The target is a gammaproteobacterial uroporphyrinogen-III C-methyltransferase, or possibly one domain of it: MQITSFPAQPCIGAVYLVGAGPGDAELLTLKAYRLIQQADVILYDYLVSEDIRALFPATSEAVYVGKKCGAHSMNQAQICECISHHALQGKQVVRLKGGDPSVFARVAEEIAHLTELNIPFAIVPGITAASGCAAYSGIPLTHRDCAHGVRFVTAHFKHEDMQAQWTELAQGQDTIVFYMGSTRLHDIAAQLIEHGKAPSTPIAIIEQGTSAQQKTHIHTLAGIAALNEANNHYTLTGPALIIIGEVVNYRTIIDTALLQAPTQASIRKAQQRQYMSA

The starting binder is a 63-residue minibinder: MYEEILNSLEDAPEGIRLIIDLRAIVRRLKRDGDDDGARRLRNATDDLEDEIMEYFQLYDYYQ

Predicted structure:
């Protein structure tokens, strides 16, 4: 009998599909933050803000999967392959996704890939854009008197599929939240009116929600539907979340300064005031 | 097929603005009674938008 040494076989690393929230780094869950600090590899896309990237430990390998200066983004299959490649090397992998992984984030493809390869994984929720944008814009998503439910809807339907959907959306009483709707804003408003929703129905358009650059625009469906190329002065500067329903009329102007983290300068000034007064 | 257009886009917001502009043209065609032209441009614009979303990984963008 010949005794041979067993080759060291790396333990397969775990993969964490982690929600980064809608932009504000302080909307990371404690679990997301801990996993980011413990990660060997962090895959992130364009949506992960600079403030969140500043939290990446120097010891982790940060992998950008989106387009950067002349380089093509990874497609979804390449992202999945990158994740499994690192995990099979025994690394702890964080795939950091904007918002919440279960909400319009194509997480099912990544799960199917990892499952096929028997790679252990977990999903870590994040603050989805509807929740973050509503809070930071002062818009309740539900209201006892006018909206007992909320519908999260992607604007990325095939035209034929959307016809049945428009009737259902227009006839319902729920708040409607459109993800990915900025390129279809006029069509959304026009179709809802055509299928019976009151033209006076409020619509909120929240650009860069929860970030320092957040812009909140309040209109009616009629106002948005009346846009054309001659008077189309309304141009989104980037991605936006769309909230439709009577709940928008309950909007309260938020003091956004209360949502900002203290800066080192503001902390030092407060400490200096305390010292000087003593 | 869309490779040349995609390579010309500097960033995701430029891609989004392109689609917004194309959909405004679709609306003009429909208003002017060119329903067939509007339908063809709408279909092409939907296809290009799918390519832009994949190219910039924007499906995670609005979460």
């Amino acid at each position: 009998m010949q005794i041979t040494s067993f080759p060291a076989q790396p333990c397969i690393g775990a993969v964490y599909l982690v929600g980064a929230g809608p932009g504000d780094a302080e909307l990371l869950t404690l679990k997301a933050y801990r996993l980011i600090q413990q990660a060997d590899v962090i895959l992130y896309d364009y949506l992960v803000s600079e403030d969140i990237r500043a939290l990446f430990p120097a010891t982790s390998e940060a992998v950008y999967v989106g387009k950067k200066c002349g380089a093509h983004s990874m497609n979804q299959a390449q992202i999945c392959e990158c994740i499994s490649h690192h995990a099979l090397q025994g690394k702890q992998v964080v795939r950091l996704k904007g918002g919440d992984p279960s909400v319009f984030a194509r997480v099912a493809e990544e799960i199917a890939h990892l499952t096929e390869l028997n790679i252990p994984f977990a999903i870590v929720p994040g603050i989805t854009a509807a929740s973050g944008c509503a809070a930071y814009s002062g818009i309740p998503l539900t209201h006892r008197d006018c909206a007992h439910g909320v519908r999260f809807v992607t604007a990325h339907f095939k035209h034929e599929d959307m016809q049945a959907q428009w009737t259902e959306l227009a006839q319902g009483q729920d708040t409607i939240v459109f993800y990915m709707g900025s390129t279809r804003l006029h069509d959304i408003a026009a179709q809802l009116i055509e299928h019976g929703k009151a033209p006076s129905t409020p619509i909120a358009i929240i650009e860069q929600g929860t970030s320092a650059q957040q812009k909140t625009h309040i209109h009616t469906l009629a106002g948005i539907a009346a846009l054309n190329e001659a008077n189309n002065h309304y141009t989104l500067t980037g991605p936006a979340l769309i909230i439709i329903g009577e709940v928008v009329n309950y909007r309260t102007i938020i003091d956004t300064a209360l949502l900002q983290a203290p800066t080192q300068a503001s902390i030092r000034k407060a400490q200096q005031r305390q010292y000087m007064s003593a | 097929m869309y490779e040349e257009i995609l390579n010309s886009l500097e960033d995701a917001p430029e891609g989004i603005r392109l689609i917004i502009d194309l959909r405004a043209i679709v609306r003009r065609l429909k208003r002017d009674g060119d329903d067939d032209g509007a339908r063809r441009l709408r279909n092409a614009t939907d296809d290009l938008e799918d390519e832009i979303m994949e190219y910039f990984q924007l499906y995670d963008y609005y979460q």

The binder's second and third helices meet the target around H156, T183 and R184, and the end of the third helix lies against target K67. The binder's C-terminal tail runs past target Y46, F104, A129, M180 and P239. All structures and binding effects described here are computed, and none has been measured. Each variant is compared with its parent, the best design up to that point.

The first variant, Y55A with Y62G, is predicted to improve binding and becomes the parent. Binder Y55 hydrogen-bonds to target K67 and H72, whereas alanine rests against K67 and pairs with it backbone to backbone. Binder Y62 lies against target Y179, M180, P239 and A240, and glycine trades that packing for a backbone hydrogen bond with A129. Removing the rings may let the main chain settle closer, although neither edit can be credited separately.

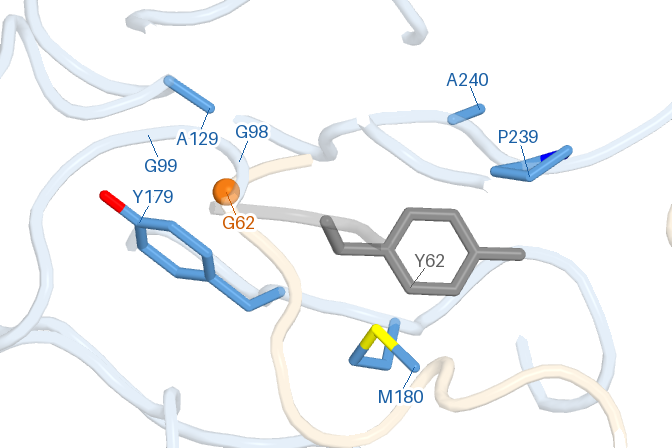
Y62G is shown near target A129, Y179, M180, P239 and A240, with the old side chain gray, the new one orange and target residues blue. Each close-up shows one of several predicted models, with close polar atoms joined by dashes; a bond that most other predictions lack is treated as absent in the text.

N7Q with F56A scores below the parent and is discarded. Binder position 7 only grazes the target's K67 loop with either amide. Binder F56, however, packs against K67, and alanine loses that contact, while binder A55 and L9 also lose contacts with the lysine. Loss of the ring is the likelier cause, since an aromatic face suits the long aliphatic stem of a lysine.

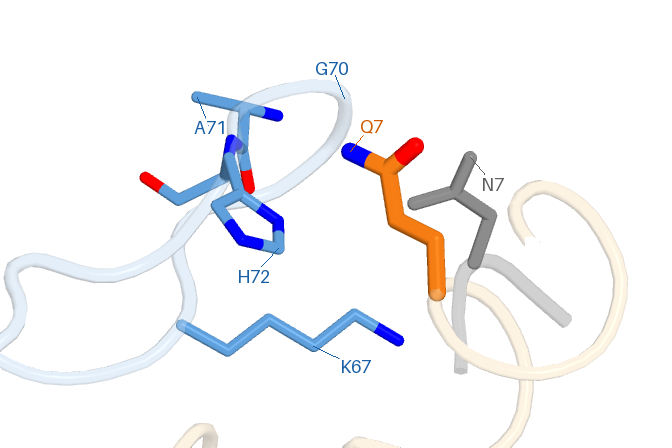
N7Q is shown beside target K67, G70, A71 and H72.

L6Y with A12Y is predicted to impair binding, so the parent stays. The backbone of binder L6 hydrogen-bonds to target K67, and tyrosine replaces this bond with packing. At binder position 12, both alanine and tyrosine touch target Y46. The lost hydrogen bond may matter, but the contacts give no clear explanation.

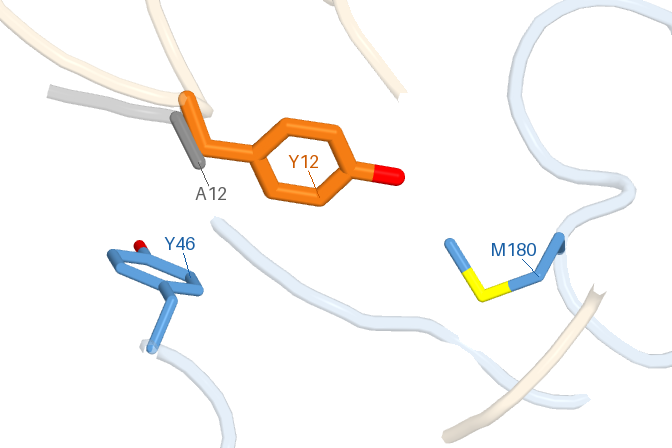
A12Y is shown with target Y46 and M180.

L58V with Q63W scores about level with the parent and is not kept. Binder V58 retains the leucine's contact with target L47 and adds Y46. At the binder's terminus, Q63 lies against target A129 and Q208, whereas tryptophan lies against Y46, G238 and P239 and forms backbone hydrogen bonds with M180 and G181. Meanwhile, binder Y59 loses its hydrogen bond to target H156. Gains and losses may cancel.

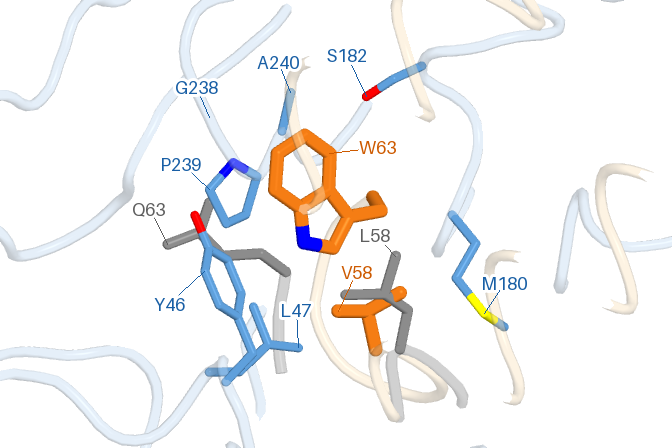
Q63W and L58V are shown near target Y46, L47, M180, G238 and P239, with the old binder laid onto the new pose.

With I16L and R27S, the binder is less likely to bind, by the model, and both edits are dropped. Leucine at position 16 keeps the isoleucine's contacts with target T183 and G238 but misses P239. Serine has no steady contact to replace the packing of binder R27 against target H186. Both edits thin the packing of the second helix, and the lost salt bridge between binder D60 and target K97 suggests that the effect reaches the tail.

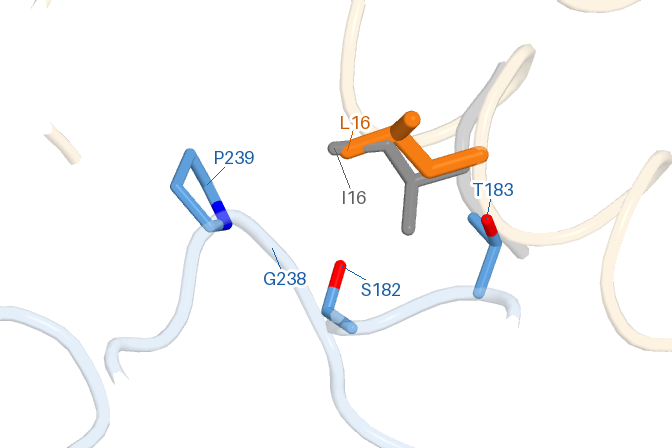
I16L is shown with target S182, T183, G238 and P239.

D60G with Q63W scores above the parent and replaces it. Binder D60 forms salt bridges with target R95 and K97, but also sits near the like-charged D45. Glycine gives up all of these for a backbone hydrogen bond with target F104. Binder W63 packs along target T237, G238 and P239 and hydrogen-bonds to the backbones of G181, S182 and G238, while binder Y61 gains contacts with target C133 and G209. Because Q63W brings no net gain alongside L58V, glycine may be what lets the tail seat its rings well, although D60G is not tested alone.

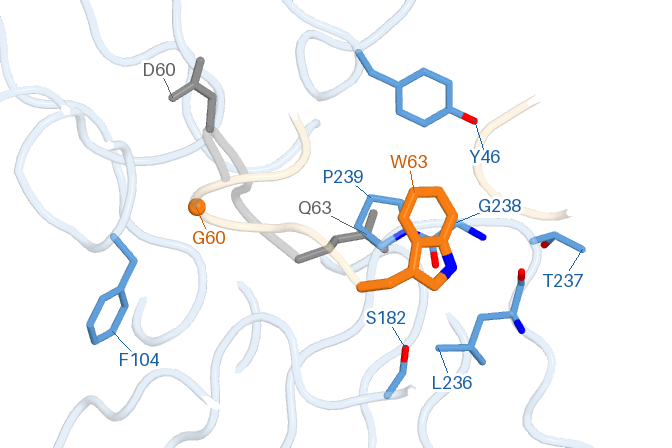
Q63W and D60G are shown near target F104, S182, T237, G238 and P239, with the old binder laid onto the new pose.

The model rates R42P with D47L as less likely to bind, and the parent is retained. Binder R42 packs against target H159, and binder D47 forms a salt bridge with target K158. Neither replacement keeps a steady contact. Proline also lacks the amide hydrogen needed within a helix, so it may distort the third helix as well.

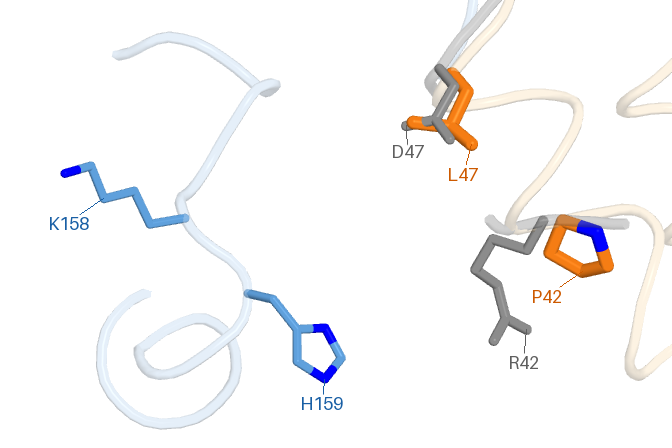
R42P and D47L are shown with target K158 and H159.

A12P with M53Y is predicted to improve binding, and both edits are carried forward. Binder P12 touches target Y46, as the alanine does, and binder Y53 keeps the methionine's partners, target H156 and M180. Elsewhere, binder L9 regains a backbone hydrogen bond to target K67, and binder R17 gains one to the backbone of target Y234. With the direct partners unchanged, the explanation is tentative. Proline is well tolerated at the start of a helix and may stiffen this one, while a flat ring may fit better against histidine and methionine.

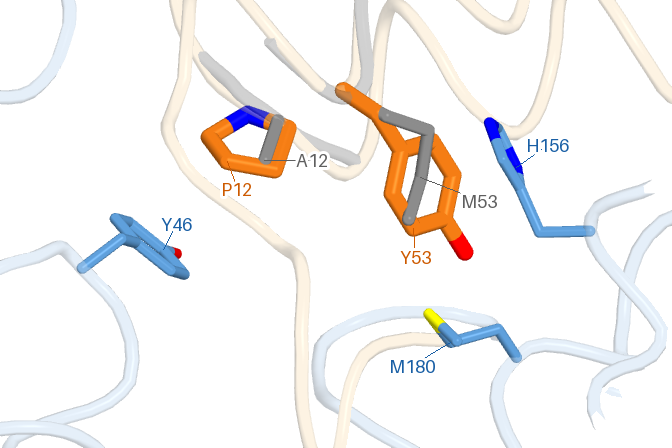
M53Y and A12P are shown with target Y46, H156 and M180.

E54L with Q57D scores below this new parent and is set aside. Binder E54 forms a salt bridge with target R106, hydrogen-bonds to the backbone of Q76 and packs on N75, whereas leucine makes only glancing contacts. Binder Q57 lies against target V65, G66 and I79. Aspartate keeps V65 and gains a salt bridge with R95, but also approaches the negative charge of target D45. That mixed environment probably offers too little to offset the lost glutamate.

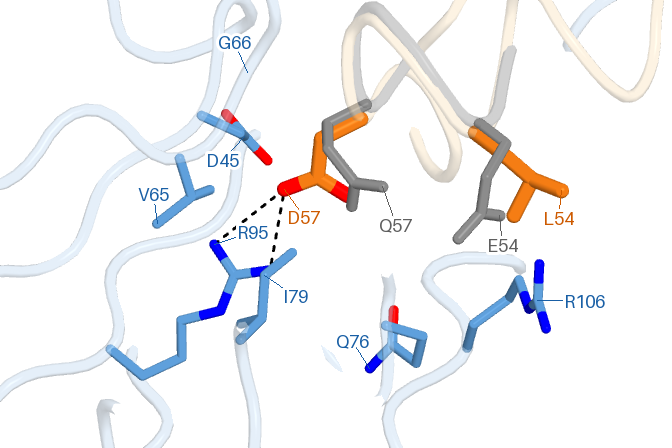
Q57D and E54L are shown with target D45, V65, Q76, I79, R95 and R106.

D46E with Y59N is predicted to impair binding severely and is rejected. Binder D46 pairs with target R184, but glutamate, longer by one methylene, turns to K158 and H159 and loses that salt bridge. Binder Y59 packs against target R106 and H156, while asparagine keeps R106 and exchanges H156 for M180. Either edit could be responsible, but the shift at position 46 shows that conserving a charge need not conserve its partner.

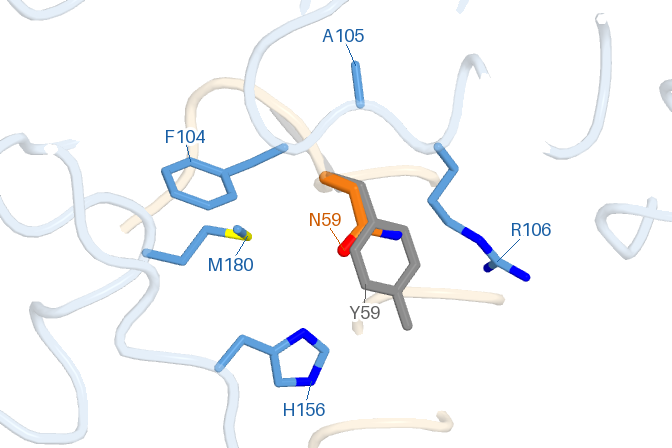
Y59N is shown with target F104, A105, R106, H156 and M180.

A55D with F56D falls far below the parent in the prediction, and neither edit is kept. Binder D55 gains a salt bridge with target K67 and hydrogen bonds to S73, but gives up the alanine's packing and backbone pairing with K67. Binder D56 only brushes the lysine that phenylalanine packs against. Adjacent carboxylates repel each other and are costly to desolvate, which may outweigh the new polar contacts. As with F56A, removing the ring accompanies a poorer prediction.

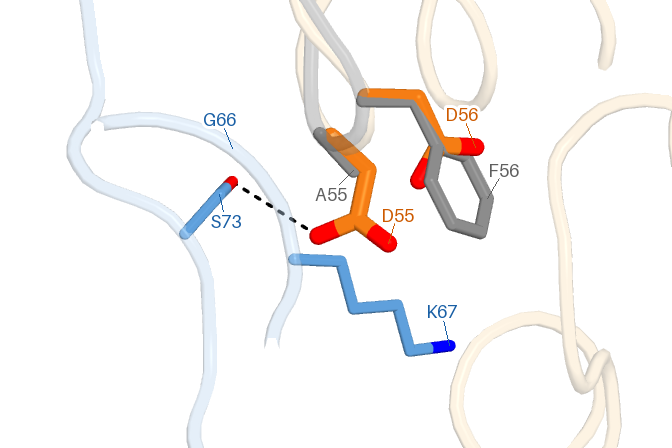
A55D and F56D are shown with target G66, K67 and S73.

N43E with E54V is less likely to bind, by the model, so the parent stands. Binder N43 scarcely meets target E160, and glutamate places a like charge beside it. Binder V54 still packs on target N75 but cannot bond with R106 or the Q76 backbone. Both hydrophobic replacements of E54 thus appear in lower-scoring variants, suggesting that the carboxylate matters, though each comes with a second edit.

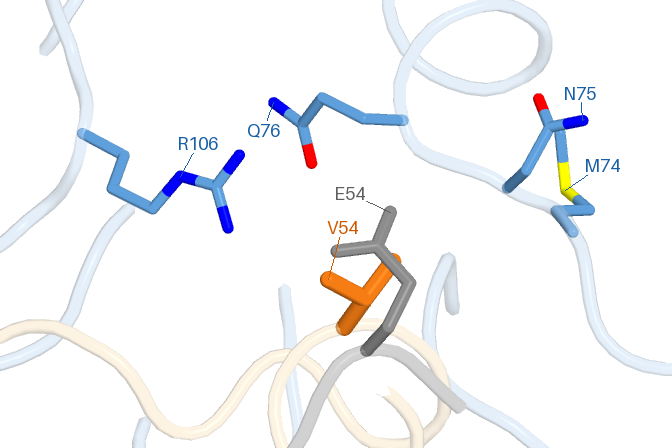
E54V is shown with target M74, N75, Q76 and R106.

D46R with G62W scores far below the parent and is discarded. The model cannot place this variant reliably, so only the parent's contacts can guide interpretation. Arginine would put a positive charge where binder D46 pairs with target R184. Tryptophan would add bulk where binder G62 now hydrogen-bonds, backbone to backbone, with target A240. Repulsion, crowding or both could disrupt the complex.

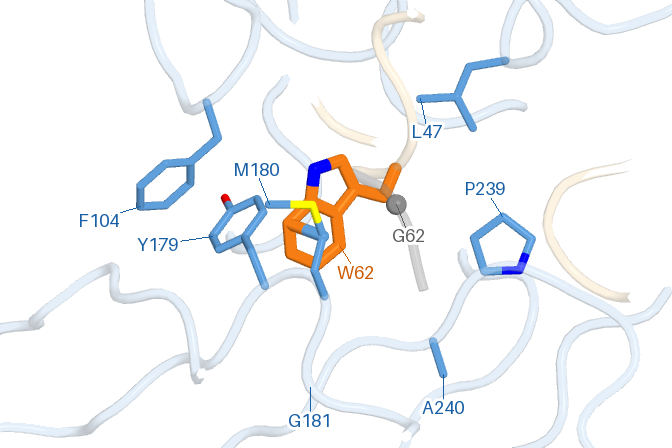
G62W is shown with target L47, F104, Y179, M180, P239 and A240.

For R23I with R27Q, the model predicts a large impairment, and the parent is unchanged. The variant's position on the target is again too uncertain to assign contacts. In the parent, binder R23 packs against target T183 and R184 despite the like charge, and binder R27 packs against target H186. The reach of these long side chains may matter more than the repulsion, a reading consistent with the earlier R27S variant.

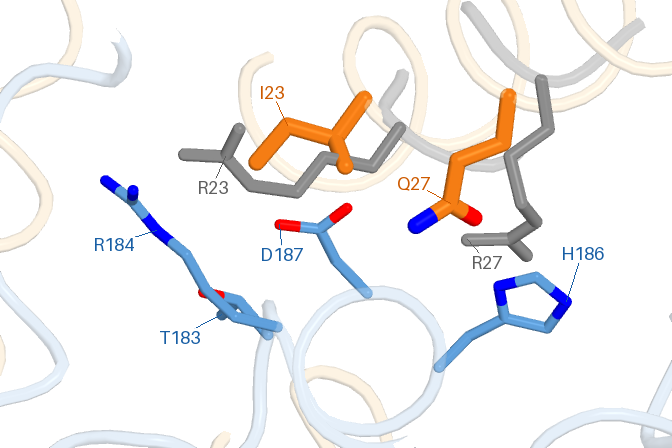
R23I and R27Q are shown near target T183, R184, H186 and D187, with the variant laid onto the earlier design's pose.

P12N with I19E is much less likely to bind, by the model, and is not adopted. Binder N12 still touches target Y46 but lacks proline's rigidity. Binder E19 keeps the isoleucine's contact with target T183 and adds a hydrogen bond to it, yet binder I16 and R23 lose their packing on that threonine. A charge introduced into this largely nonpolar cluster probably unsettles it, although P12N may contribute.

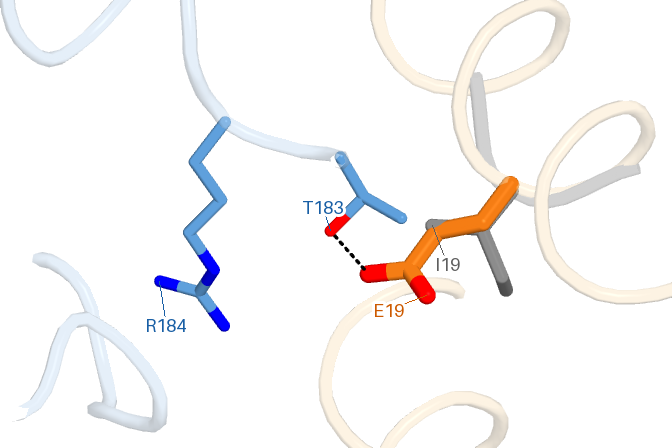
I19E is shown with target T183 and R184.

The best design carries A12P, M53Y, Y55A, D60G, Y62G and Q63W. It scores far above the starting binder and has a confidently predicted interface. Its sequence is: MYEEILNSLEDPPEGIRLIIDLRAIVRRLKRDGDDDGARRLRNATDDLEDEIYEAFQLYGYGW

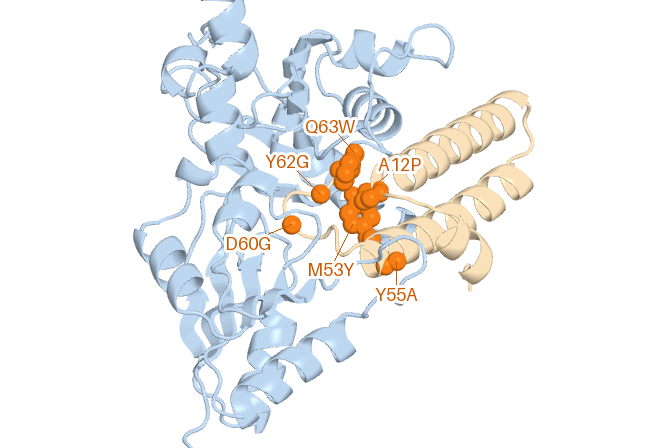
The final complex is shown with the target pale blue, the binder pale orange and the side chains that differ from the start as orange spheres.

For this target, the predictions favor a binder tail that alternates glycines and aromatic rings. Binder G60 and G62 pair with the backbones of target F104 and A240. Binder Y61 packs among target P22, A129, C133, A240 and L241, and binder W63 lies along target L236 to P239. Just before the tail, a small residue at binder position 55 and a ring at 56 suit target K67, while tyrosines at 53 and 59 pack against target H156.

On the second helix, the model favors proline at binder position 12, isoleucines at 16, 19 and 20 around target T183, and long arginines at 23 and 27. The third helix supplies acids to the target's basic residues: binder D46 and E49 to R184, D47 and D50 to K158, and E54 to R106.

Because the edits come in pairs, these preferences are inferences about individual positions. The predictions argue against charge at binder positions 19, 55 and 56, bulk at 62, proline within the third helix, and loss of the acids at 46, 47 and 54. They also discourage new acids beside target D45 or E160, and show that an added salt bridge or hydrogen bond need not repay the packing lost with it.